Designing a helical minibinder against a DUF1841 protein

This site poses a problem of mixed chemistry: a largely helical surface sets aromatic and aliphatic side chains among acidic and basic ones, and a binder has to accommodate them all. The target is a DUF1841 domain-containing protein from unclassified Nitrospirota, possibly a single domain of it. All structures and binding effects described here are computed, with none measured in a laboratory.

Target sequence: MLFDKDNQWRFTTIAKRRLETGNLEGDDALISAAMDLHPELDAMWDLGELSATPQEVNGTVVNPFIHTALHVLIEKQLLDKSPPEAVETLNVLTGRGADRHEAVHAIAAVYAELYFTSFRRGQSFEETSYIELLRQLVVSPE

Starting design, a 73-residue minibinder: MEEEIEELEEEFQEEAEEYEQETEEDMEEAKEETGDEEEIEEIERFFLMMFAAYREFKIRKFRMFLKRLRARQ

Modelled complex:
């Protein structure tokens, strides 16, 4: 699972390798690219297991691992166009003037809310619910 | 407009507080279903980890919504 301890260790390993001479391919390259967008988290990867705990970064509380993992997850949806509604949502938000990075964060917020809510209730993550929430995200608040 | 934004911020804060309370209740319920201290610690870790991430992204989404609202003609 993307959010488990094995995957957290992968992220801390990639954080080191991206600063060294190794080649990164596939999902590892996506992880490295997400880290490039968040230089404020660079020091957090040195914390080992604590990089998956809430940390104060520039006055905001951030879980470095989960933040970055959600970013990668949304970028994979966009790359695969699956669900296509993720691409449609990104295009609507950016077409209204939102910064792409912040639009990805807004989509990640929808995913995280549904994922965590489903987890809390012992329910499976339902893609149809995710798609509906994405549609609500772009509806004008009137 | 400032009154409307203030009301939306208050509603957001109230919803966030309700969600946090529900999360604490659900976490305690999950912990009660096991007697294993290692499993209890993992449940706490996971709930706190995910809640903090959820809150961060929820705030980011709300700020984008307010920017859109302020930009309307």
């Amino acid at each position: 699972m993307l959010f488990d301890k094995d995957n957290q260790w992968r992220f801390t390993t990639i954080a080191k390798r991206r600063l060294e001479t190794g080649n990164l391919e596939g999902d590892d390259a996506l992880i490295s690219a997400a880290m490039d967008l968040h230089p404020e988290l660079d020091a957090m990867w040195d914390l080992g297991e604590l990089s998956a705990t809430p940390q104060e970064v520039n006055g905001t509380v951030v879980n470095p691992f989960i933040h970055t993992a959600l970013h990668v997850l949304i970028e994979k949806q966009l790359l695969d166009k699956s669900p296509p509604e993720a691409v449609e949502t990104l295009n609507v938000l950016t077409g209204r003037g939102a910064d792409r990075h912040e639009a990805v964060h807004a989509i990640a917020a929808v995913y995280a809310e549904l994922y965590f809510t489903s987890f809390r209730r012992g329910q499976s993550f339902e893609e149809t619910s995710y798609i509906e929430l994405l549609r609500q995200l772009v509806v004008s608040p009137e | 407009m400032e009154e409307e934004i203030e009301e939306l911020e208050e509603e957001f804060q109230e919803e966030a507080e309700e969600y946090e309370q529900e999360t604490e209740e659900d976490m305690e319920e999950a912990k009660e279903e096991t007697g294993d201290e290692e499993e209890i610690e993992e449940i706490e870790r996971f709930f706190l980890m995910m809640f903090a991430a959820y809150r961060e992204f929820k705030i980011r989404k709300f700020r984008m919504f307010l920017k859109r609202l302020r930009a309307r003609q």

The binder's second helix runs along the site, from target F3 and F119 to target R96, while its first helix meets target F116 and R120. Every mutation is in the binder, and each mutant is made from and compared with the current lead, initially the starting design.

A53V is predicted to impair binding. Binder A53 rests against target I66, and the branched valine may be hard to fit there, but the mutant has no reliable pose in which to check.

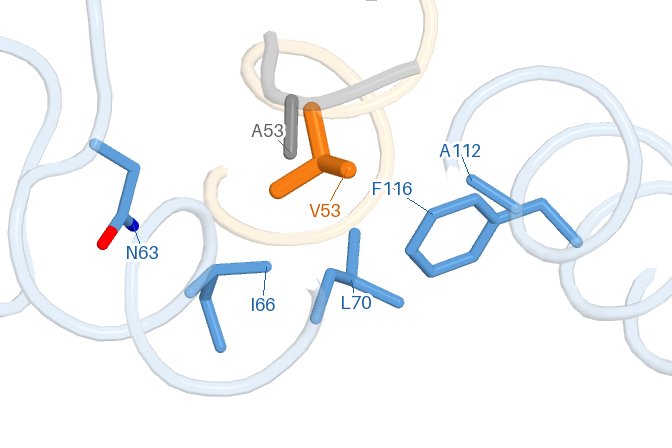
A53V near target I66, L70 and F116, with the old side chain gray, the new one orange and target residues blue. Throughout, dashed lines are the polar contacts of just the one model drawn; only those that persist from model to model count as bonds in the text.

M50Q scores below the current lead. The methionine lies against target F3, Y115 and F116. The mutant's placement is uncertain, though a polar amide is plausibly a poor partner for three aromatic rings.

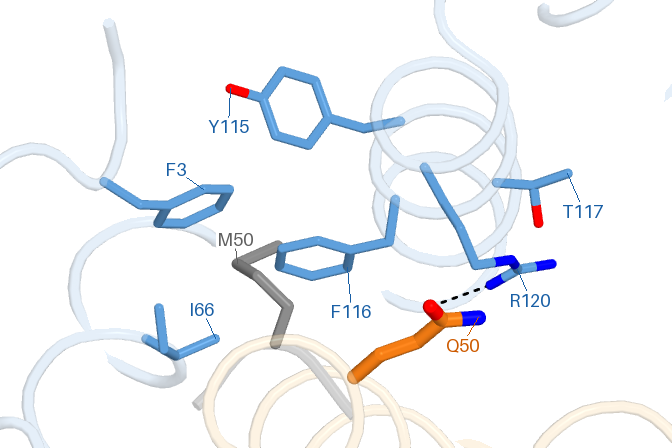
M50Q with target F3, Y115 and F116.

F46L leaves predicted binding about the same, so the lead stands. The phenylalanine touches target M1, F3 and F119, whereas leucine keeps only F119, and binder A52 loses target P54. Those lost contacts appear to count for little.

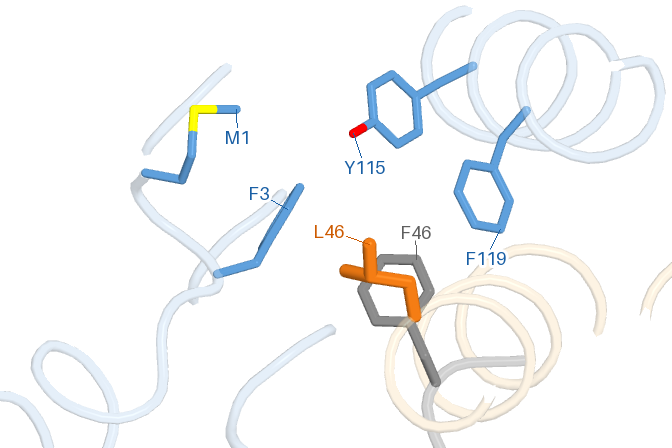
F46L beside target M1, F3 and F119.

M49F, E56D and R72N together are disfavored by the calculation, which cannot settle on a pose. In the lead, binder M49 contacts target I66, binder E56 lies against target V62 and hydrogen-bonds to H67, and binder R72 grazes target P141 and E142. A bulkier ring or a shorter acid could be responsible, but the effects cannot be separated.

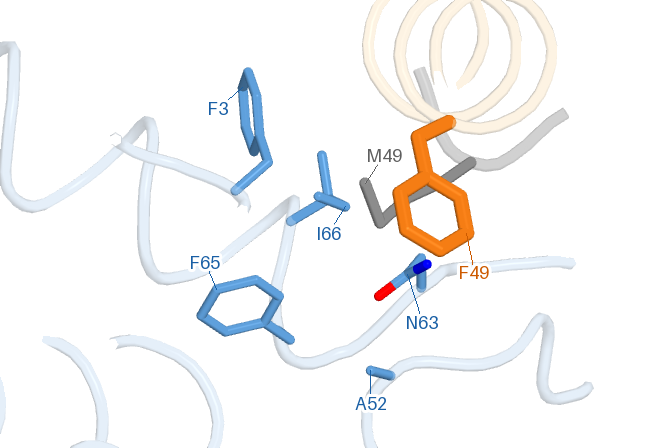
M49F near target F3, F65 and I66.

With F47I, Y54F and R60G, the modelled interaction gets weaker. Originally, binder F47 covers target F116, F119 and R120, binder Y54 meets target E113 and F116, and binder R60 leans on target H105. The mutant gives up a ring, a hydroxyl and a whole side chain, and glycine may loosen the helix. No dependable pose shows which matters.

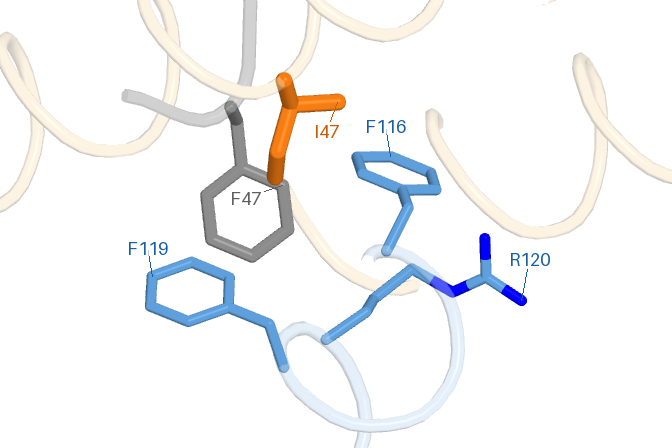
F47I with target F116, F119 and R120.

R60N is predicted to diminish binding. Asparagine may be too short to replace the arginine against target H105, and it is less suited to a helix, though the mutant's position is unresolved.

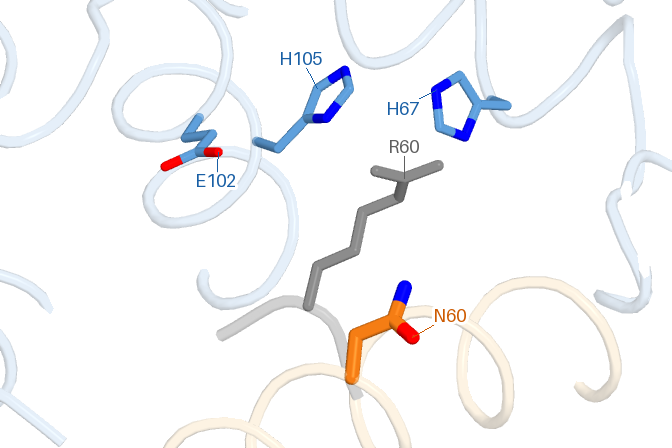
R60N near target H67, E102 and H105.

F46Q scores about level with the current lead and is not kept. Like leucine, glutamine retains target F119 and loses M1 and F3, while binder M50 picks up target F119. Position 46 seems to need neither a ring nor a fully nonpolar side chain.

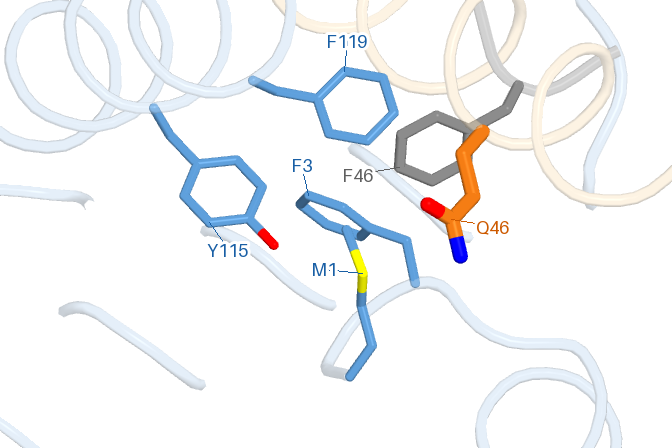
F46Q beside target M1, F3 and F119.

The combination of T23R, D26E and K58R is predicted to impair binding. In the lead, binder T23 touches target F116, and binder D26 and K58 form salt bridges with target R120 and E113, respectively. Both pairs keep their charges but change geometry, and the new arginine at 23 might repel target R120. With no trustworthy pose, these remain guesses.

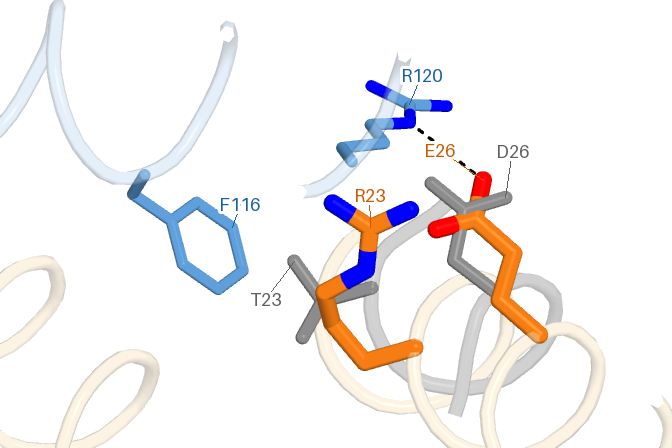
T23R and D26E with target F116 and R120.

E42M is disfavored by the calculation. Binder E42 has no consistent contact with the target and the mutant cannot be placed reliably, so the contacts do not explain this result.

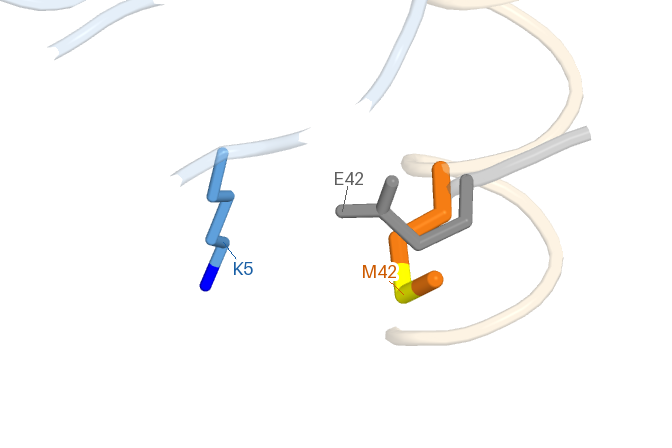
E42M near target K5.

E22A, F46Y and E56Q together score far below the current lead, without a well-defined pose. Alanine cannot make binder E22's salt bridge to target R120, tyrosine adds a hydroxyl to the ring that met target M1, F3 and F119, and glutamine removes the charge beside target H67. Any of these could contribute.

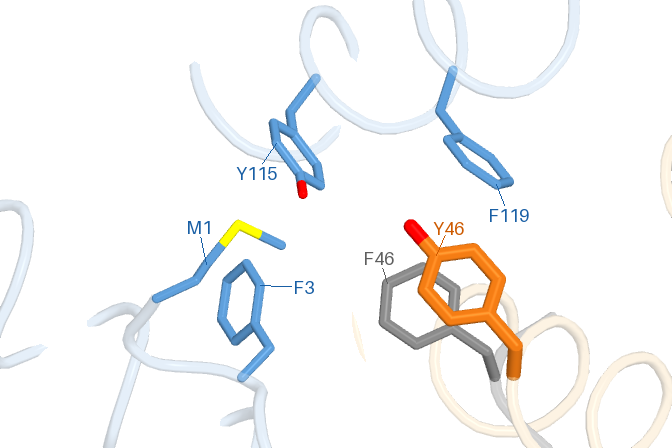
F46Y beside target M1, F3 and F119.

E56R is predicted to diminish binding greatly. The glutamate fits against target V62 and hydrogen-bonds to H67. Arginine is longer, oppositely charged and a hydrogen-bond donor, so it probably cannot fill that role, although its own pose is uncertain.

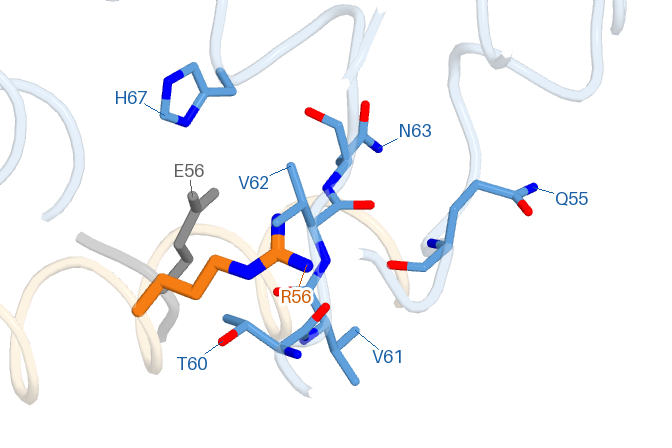
E56R laid onto the earlier design's pose, with target V62, N63 and H67.

R68L is predicted to improve binding greatly. The arginine sits close to target R96, positive against positive, whereas leucine nestles against target R96, G97 and A98. The likely benefit is that repulsion gives way to nonpolar packing. Elsewhere, binder Y19 gains a hydrogen bond to the backbone of target T117 and binder R60 reaches target H67, while binder Y54 loses target F116 and binder E15 approaches the like-charged target E113. This mutant becomes the current lead.

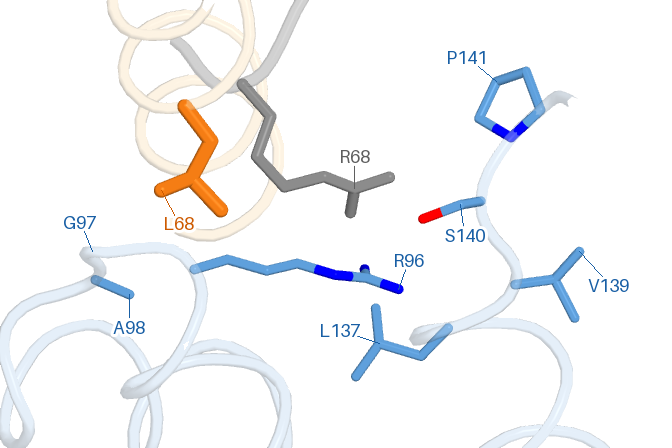
R68L with target R96, G97 and A98.

With A16V, M50Q and K61R, the modelled interaction gets much weaker. Position 16 makes no lasting contact either way, and arginine at 61 keeps the lysine's contacts with target A106, A109 and L137. Glutamine at 50 holds target F116 but loses F3 and Y115. Binder A53 gains target F116, while binder Y19 loses that contact and its hydrogen bonds to target T117. M50Q is the likeliest cause, given its earlier result alone.

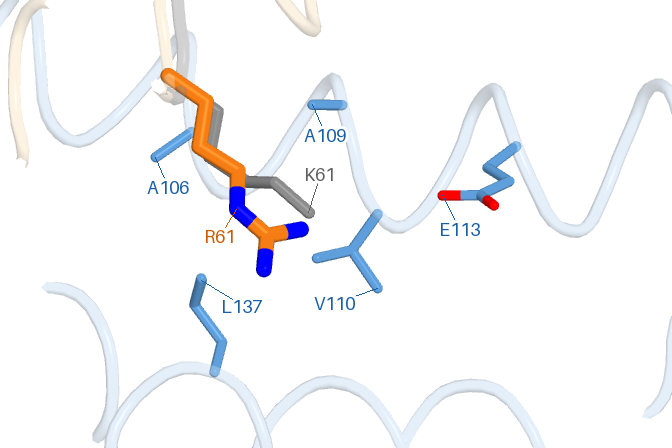
K61R near target A106, A109 and L137.

F46L, A53V and K61E together are predicted to boost binding. Binder L46 touches target F3 as well as F119, and binder V53 spans target I66 and F116, where alanine met only I66. Binder E61 keeps target L137 but lets go of A106 and A109. On the first helix, binder T23 gains a hydrogen bond to target R120, and binder Y19 shifts its packing from target F116 and R120 to E113. Broader nonpolar contact may help, but no single mutation can take the credit. A53V alone was disfavored in the starting design, so its effect may depend on context. All three carry forward in the new lead.

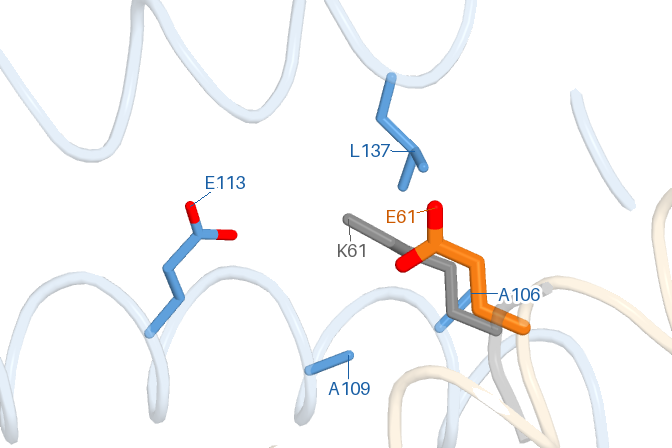
K61E with target A106, A109, E113 and L137.

M50Q, R60L and M64L together score far below the current lead. Each position loses contacts. Of target F3, F116, F119 and R120, binder Q50 keeps only F116. Binder L60 holds target H105 but not H67, and binder L64 holds target A98 and E102 but not L93 or A106. A new salt bridge from binder K58 to target E113 apparently cannot offset the thinner packing.

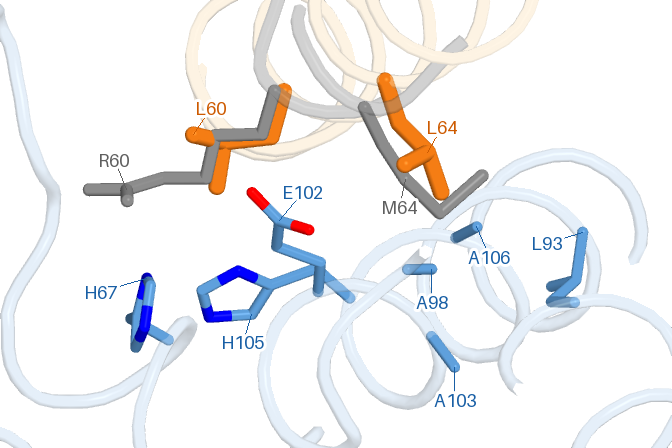
M64L and R60L among target H67, L93, A98, E102, H105 and A106.

M50Q alone on this lead is strongly disfavored by the calculation. Glutamine stays against target F116 and R120 and even hydrogen-bonds to R120, but it loses F3 and F119, and binder M49 loses target P54 and I66. The hydrogen bond seems a poor trade for methionine's aromatic contacts. This mutation could by itself account for the preceding result, leaving the effects of R60L and M64L unknown.

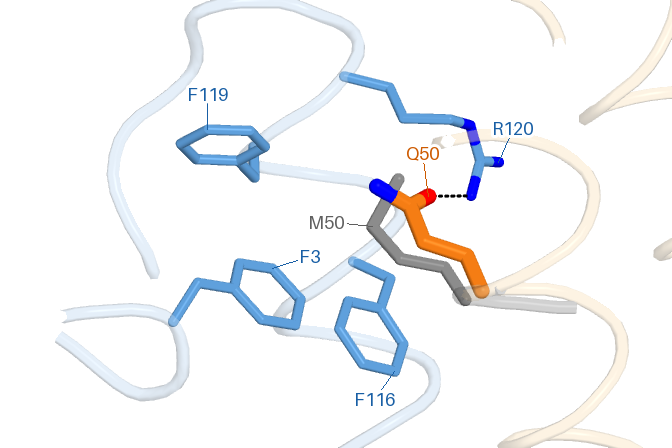
M50Q with target F3, F116, F119 and R120.

The best design overall carries F46L, A53V, K61E and R68L. It scores far above the starting design, and its interface is predicted with confidence.

Final design: MEEEIEELEEEFQEEAEEYEQETEEDMEEAKEETGDEEEIEEIERLFLMMFAVYREFKIREFRMFLKLLRARQ

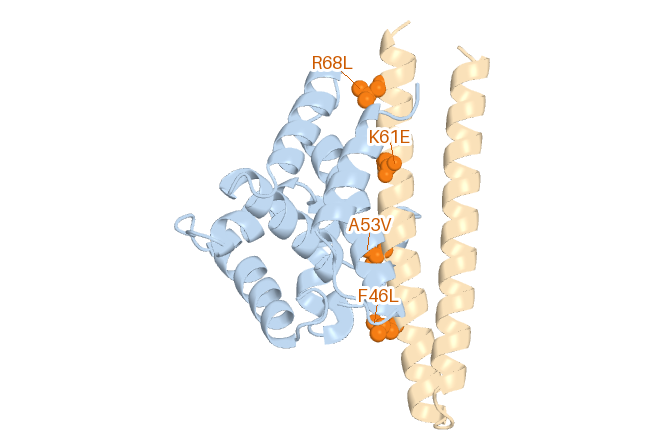
The final complex, with the target pale blue, the binder pale orange and side chains that differ from the start shown as orange spheres.

The predictions favor a helix that lays nonpolar side chains along this target, with polar partners at particular spots. The clearest preferences are methionine at binder 50 among target F3, F116 and F119, leucine at binder 68 beside target R96, G97 and A98, and glutamate at binder 56 facing target H67. Arginine at binder 60 is preferred to asparagine against target H105. Binder 46 accepts phenylalanine, leucine or glutamine, while V53 and E61 are supported only as a group with L46.

In the model, binder F57 also covers target H67, L70, H105, A108 and A109, binder M64 reaches target L93 and A106, and binder E22 and D26 supply acids for target R120 and R121, though none of these is tested alone. The calculations argue against a positive charge next to target R96, glutamine in the aromatic cluster at binder 50, and arginine in place of the glutamate that meets target H67.